# Minibinder design review: KhpA

The target was the RNA-binding protein KhpA from a Patescibacteria bacterium.

Target sequence: MEQDHAFLDFTVKALVDNQEAVVITRSVDEMGVLLMLTVAPEDMGKIIGKDGNIAKAIRTLLRVVGMKHNARVNLKINEPSGGKRFQEDSKSLEDVLEGIN

Starting binder sequence: SDLEILYALYAIFLTVYKRGKKEFAKYIAIAILREIGRMKEKGEGEEEVEKILEGIRERAKDFEDEEIEEKLKELQ

Folding the sequences together gives this model.
Amino acid sequence: MEQDHAFLDFTVKALVDNQEAVVITRSVDEMGVLLMLTVAPEDMGKIIGKDGNIAKAIRTLLRVVGMKHNARVNLKINEPSGGKRFQEDSKSLEDVLEGIN
Amino acid sequence: SDLEILYALYAIFLTVYKRGKKEFAKYIAIAILREIGRMKEKGEGEEEVEKILEGIRERAKDFEDEEIEEKLKELQ
């Protein structure tokens, strides 16, 4: 497993409740590496975060991992299908920080 | 904002660090220290930046990583 894939897999599984629903596919083309991430609908808020801040952070991290391996790493987070609308996770970033410390 | 992303990075760092995956926690620490450097040059979020920097400094003792130690020294 490539370092970018392994990093994303470990990191996402650390953030979600349903680890078995996590699917990551990896492809390479002239634009670089594309990681496509699927999580359970109930976990979407945990990987997107308030105002998309967790997703932005994950993209930043993949850029650092990519730089160490001379790869341009792109992330696509697949949207859940069906009729259910995405619900924002009730836990704020500040609550997460306090809970971890 | 830059501060909100920094908090997100730090939350991810603490989560990964607690799970014991040092190599991945090192990648996250490097990203945080680079972002802190940019924010310090702009004079942004001084109190919050120093709090996160101290949290990284404490946990980085376990890493024995030259790049992280160089960055921490630069940011003093």

All structures and binding effects described here were computed, not measured.

## Round 1: L9M

Binder L9, in helix 1, rested against target A57 and L61. In the computational screen, L9M was predicted to leave binding about the same, and it was not kept. Methionine retained those contacts and reached target T60, suggesting that either flexible hydrophobic side chain could fill the site.

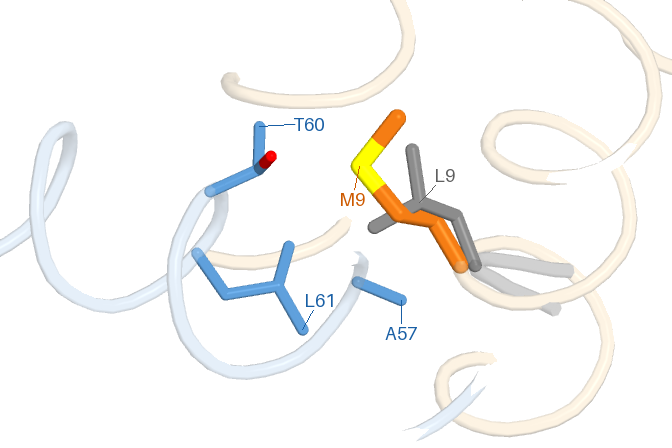
L9M beside target A57, T60 and L61, with the old side chain gray, the new one orange and target residues blue. The close-ups each come from a single predicted structure, whose polar contacts are dashed; a bond that most other predictions lack is treated as absent in the text.

## Round 2: I12E

Binder I12, in helix 1, lay against target L15 and L61. I12E made for a far worse predicted binder, with no reliable placement on the target. Burying a carboxylate between leucines probably cost too much, since nothing there could replace the water around it.

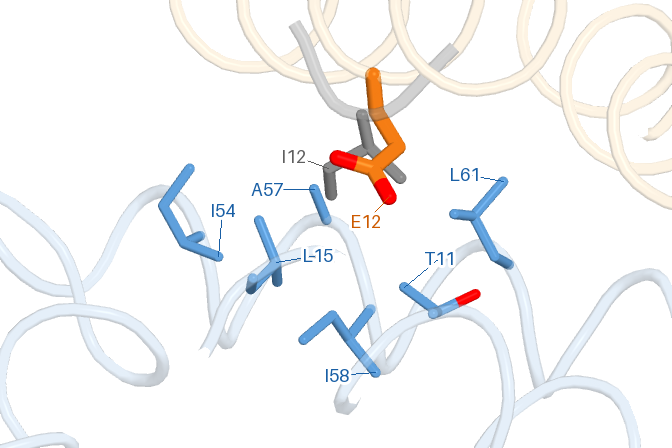
I12E among target L15, I54, I58 and L61.

## Round 3: L9V+L14Y+A31S

Binder L9 contacted target A57 and L61, while binder L14 grazed target I100 and N101, and binder A31 grazed target L61 and V64. Together, the mutations left the predicted hold far looser. No dependable complex emerged, and none of them could be blamed individually.

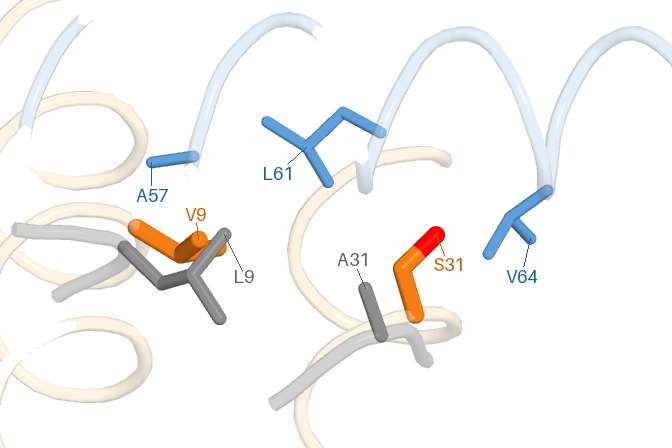
L9V and A31S near target A57, L61 and V64.

## Round 4: F24L

Binder F24, in helix 2, sat against target A6, F7 and F10. For the F24L variant, predicted affinity fell sharply. Leucine still met target F7 and F10 but traded A6 for T11. Despite new polar contacts elsewhere, binder I12, T15 and V16 lost packing against target L61, A14 and F10, respectively. The aromatic ring may have helped seat both helices.

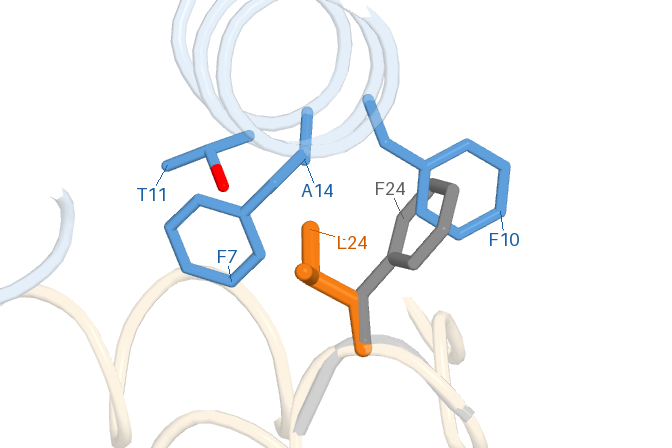
F24L with target F7, F10, T11 and A14, the old binder overlaid on the new pose.

## Round 5: I5E

Binder I5, early in helix 1, leaned on target K56. I5E was predicted to strengthen binding and became the running best. Glutamate kept that contact, reached target A57, and formed a salt bridge with target K56 and a hydrogen bond to target T60. It probably suited this polar edge by offering both a carbon stem for packing and a polar tip.

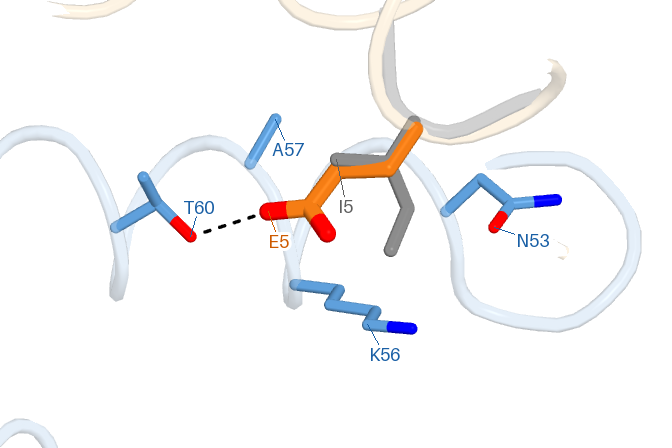
I5E beside target N53, K56, A57 and T60.

## Round 6: A8K

Binder A8, in helix 1, nestled against target N53 and I54. A8K produced a far worse binder in the prediction, and the model could not place it with confidence. A long, charged side chain probably did not fit where a methyl group had sat.

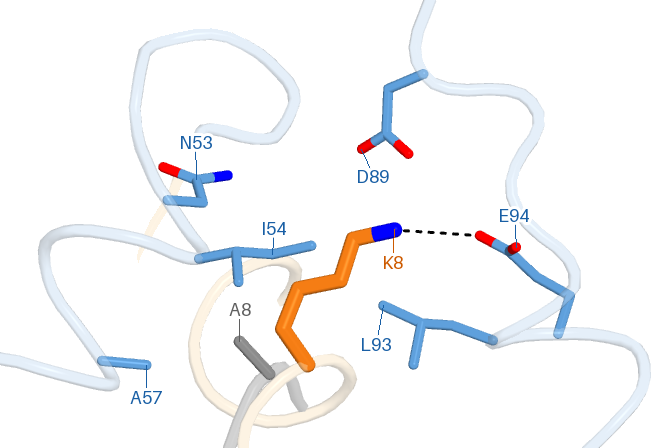
A8K with target N53, I54, A57 and L93.

## Round 7: L9M

This mutation returned on the I5E background, where binder L9 still touched target A57 and L61. It left the modelled hold much as it was and was not retained. Methionine again added target T60, indicating that an extra contact need not bring a gain.

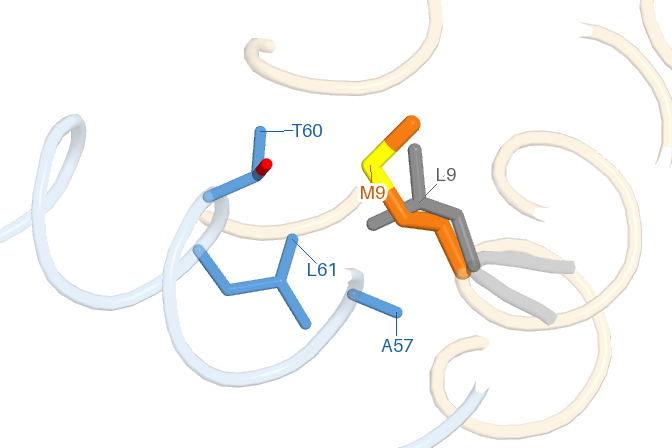
L9M with target A57, T60 and L61.

## Round 8: I28F

Binder I28, in helix 2, contacted target F7 and L61. With I28F, computed affinity dropped far below the running best. The ring also reached target T11, but binder I12 lost target L61 and binder E4 lost its hydrogen bond to target N53. The added bulk likely displaced helix 1, even though the chemistry remained hydrophobic.

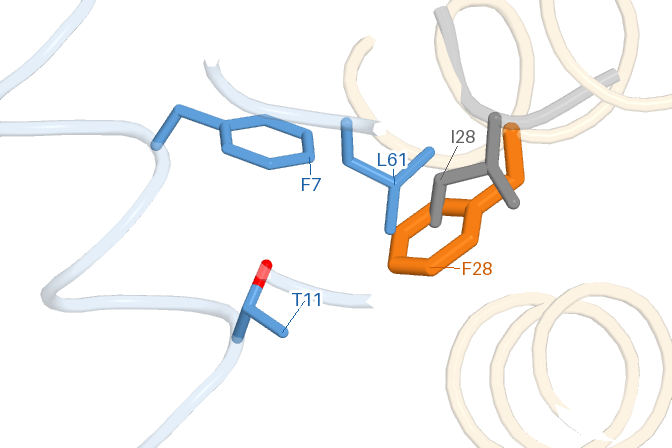
I28F against target F7, T11 and L61.

## Round 9: E4K+I12L+F24E

Binder E4 hydrogen-bonded to target N53 near the like-charged D51. Binder I12 touched target L61, and binder F24 met target A6, F7 and F10. The combination was predicted to weaken binding greatly, and no credible pose was found. Putting a charge in place of F24 was a plausible cause given round 4, but was not tested alone.

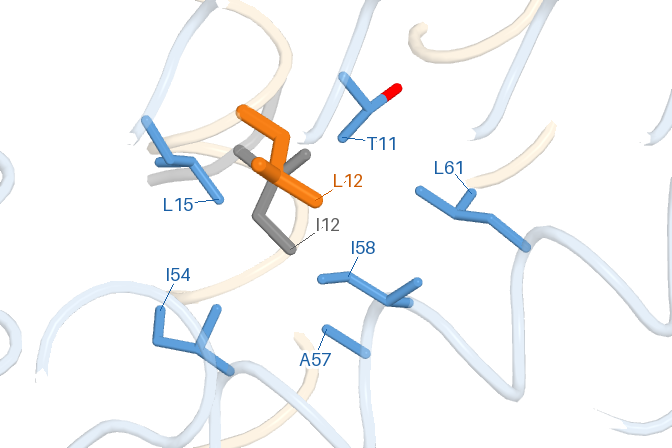
I12L near target L15, I54, I58 and L61.

## Round 10: A8R+A11V+Y27E

Binder A8 adjoined target N53 and I54, and binder A11 touched target V96. Binder Y27, in helix 2, lay along target F7, V65 and K68 and hydrogen-bonded to H69. These mutations made for a far poorer predicted binder whose position was uncertain. Arginine may have repeated the crowding suspected for A8K, though losing the tyrosine could also have mattered.

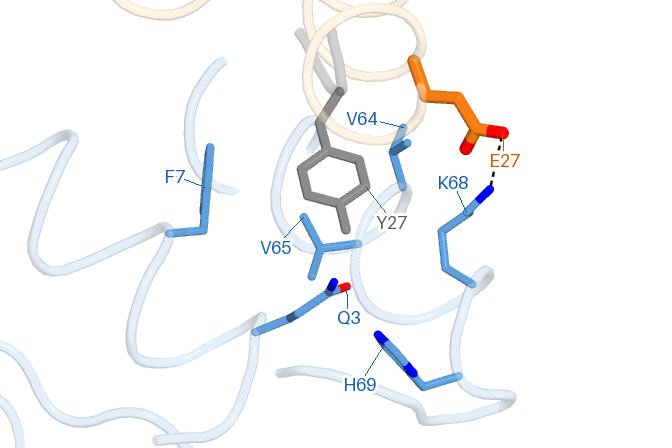
Y27E near target F7, V65, K68 and H69.

## Round 11: R19Y

Binder R19, late in helix 1, stretched across target F10 and A14. R19Y loosened the predicted hold relative to the running best. Tyrosine kept only the A14 contact, perhaps because its rigid ring could not follow the surface as arginine's flexible chain had.

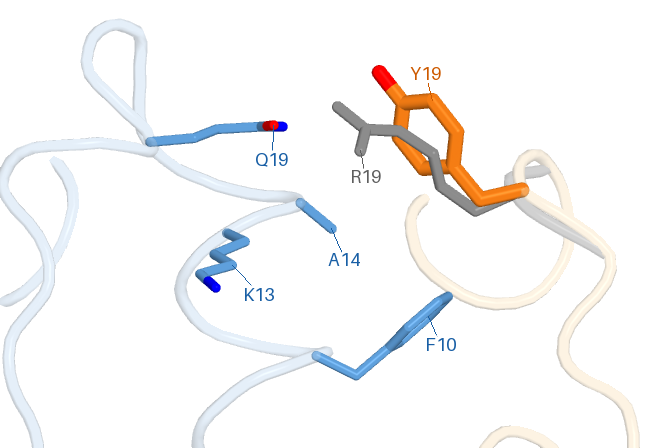
R19Y near target F10, K13 and A14.

## Round 12: E5N

Binder E5 touched target K56 and A57, with a salt bridge to K56 and a hydrogen bond to T60. For the E5N variant, expected affinity fell. Asparagine retained only packing against target K56, while binder E4 lost its bond to target N53 and binder A8 lost target I54. Polarity alone seemed insufficient in a shorter, neutral side chain.

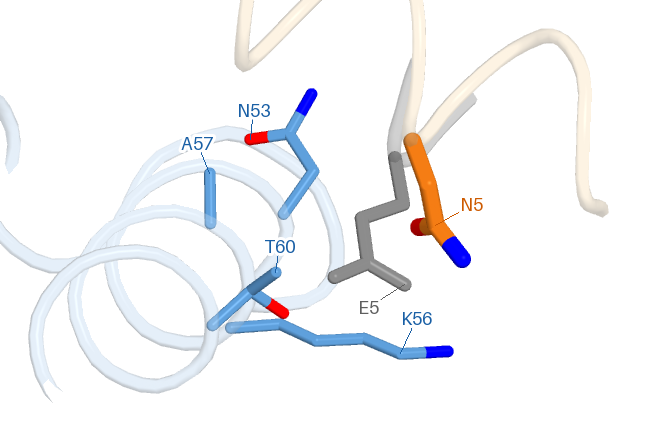
E5N beside target N53, K56, A57 and T60.

## Round 13: A11L+E23Y+R59A

Binder A11 touched target V96, binder E23 brushed target Q3, and binder R59, in helix 3, had no lasting target contact. The trio was predicted to weaken binding substantially. Those contacts were essentially unchanged, and binder Y10 even gained target I100, so the contacts did not explain the decline.

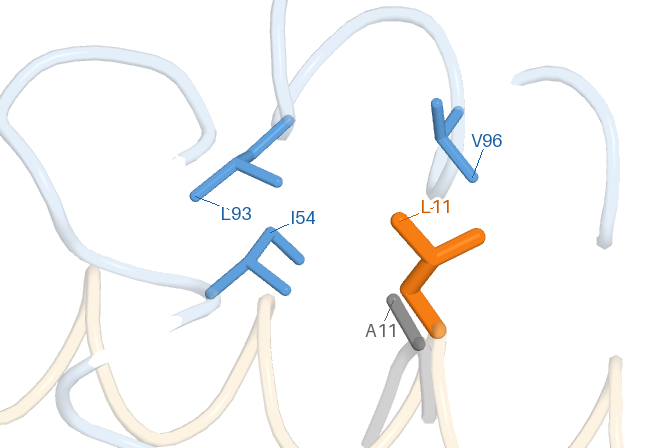
A11L with target I54, L93 and V96.

## Round 14: E4G+L9M+T15K

In helix 1, binder E4 bonded to target N53 close to D51, binder L9 met target A57 and L61, and binder T15 touched target A14. The combination gave a better predicted binder and became the running best, carrying I5E with it.

Glycine only skimmed target N53, methionine kept leucine's partners, and lysine reached target L15 as well as A14. Binder E23 gained a hydrogen bond to target Q3, although binder E5 lost its salt bridge and binder R34 came near the like-charged target K68. Removing repulsion from target D51, or extra packing by lysine's carbon chain, may have helped. L9M alone had been neutral, but no mutation's share could be isolated.

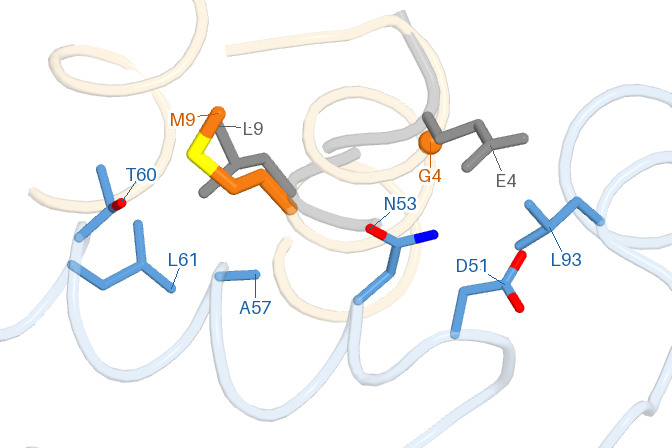
L9M and E4G with target D51, N53, A57 and L61.

## Round 15: D62N

Binder D62, in helix 3, had no persistent contact with the target. D62N left the predicted hold about as it was and was not adopted. Asparagine also stayed clear of the interface, which likely explained why removing the charge mattered little.

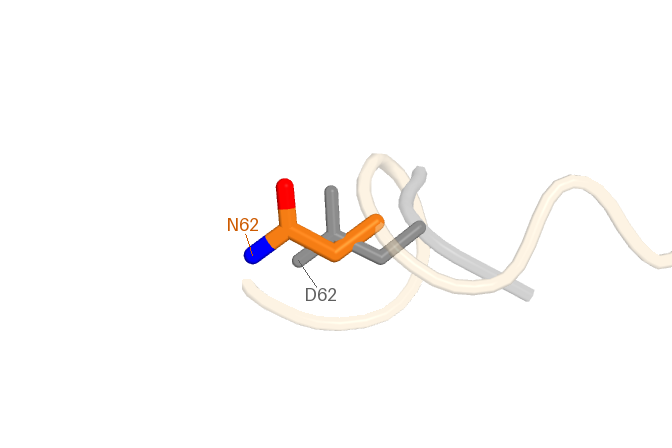
D62N, with no target residue close enough to be drawn.

## Round 16: E5V

Binder E5 now contacted target K56 and A57 and hydrogen-bonded to T60. For E5V, predicted affinity stayed roughly level, and glutamate was retained. Valine gave up the hydrogen bond but kept the packing. Contact with target A57, shared by glutamate and valine but missing with the starting isoleucine and with asparagine, may have mattered more than charge, although the backgrounds differed.

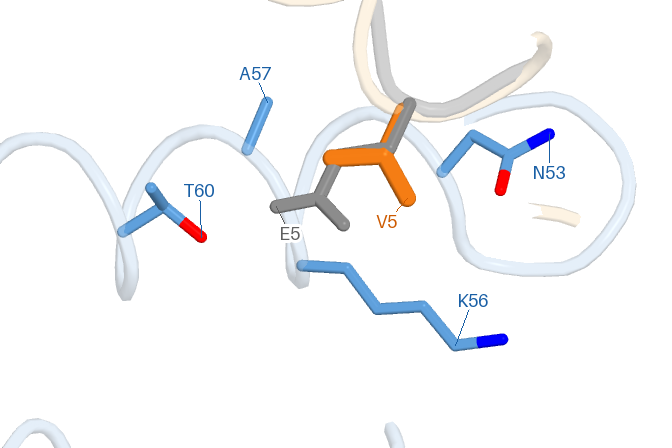
E5V beside target N53, K56, A57 and T60.

## The final design

The best design overall came from round 14 and carried E4G+I5E+L9M+T15K. It was predicted to bind far better than the start, with a confidently modelled interface.

Final binder sequence: SDLGELYAMYAIFLKVYKRGKKEFAKYIAIAILREIGRMKEKGEGEEEVEKILEGIRERAKDFEDEEIEEKLKELQ

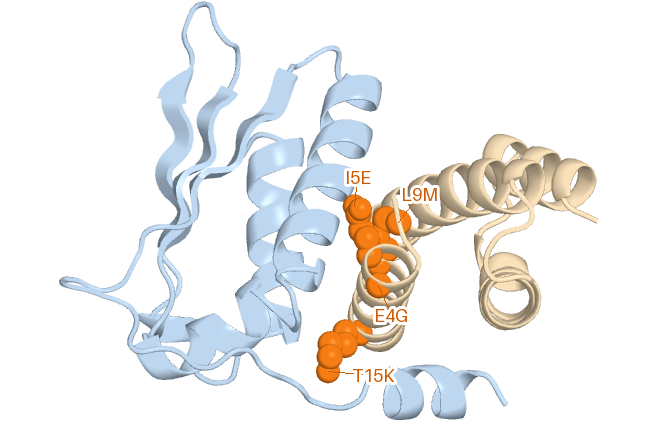
The final complex, with the target pale blue, the binder pale orange and side chains that differ from the start as orange spheres.

## What KhpA wants from a binder

The predictions favored a closely fitted hydrophobic core, with binder helices 1 and 2 covering target F7, F10, L15 and L61. They supported keeping aromatic F24 and the branched aliphatic I12 and I28 on the binder, with small A8 against target N53 and I54. Binder position 9 accepted leucine or methionine. Binder V16 and Y27 also lined the interface, but neither was tested alone.

At the edges, the predictions favored a side chain at binder position 5 that reached both target K56 and A57, whether glutamate or valine, and flexible R19 across target F10 and A14. Binder G4 and K15 were supported only as a set with M9.

The changes to avoid on the binder were charge at position 12, long basic residues at 8, extra bulk at 28, loss of the ring at 24, asparagine at 5 and tyrosine at 19. New contacts were a poor guide on their own, since several mutations that added them also cost packing elsewhere and were predicted to bind worse.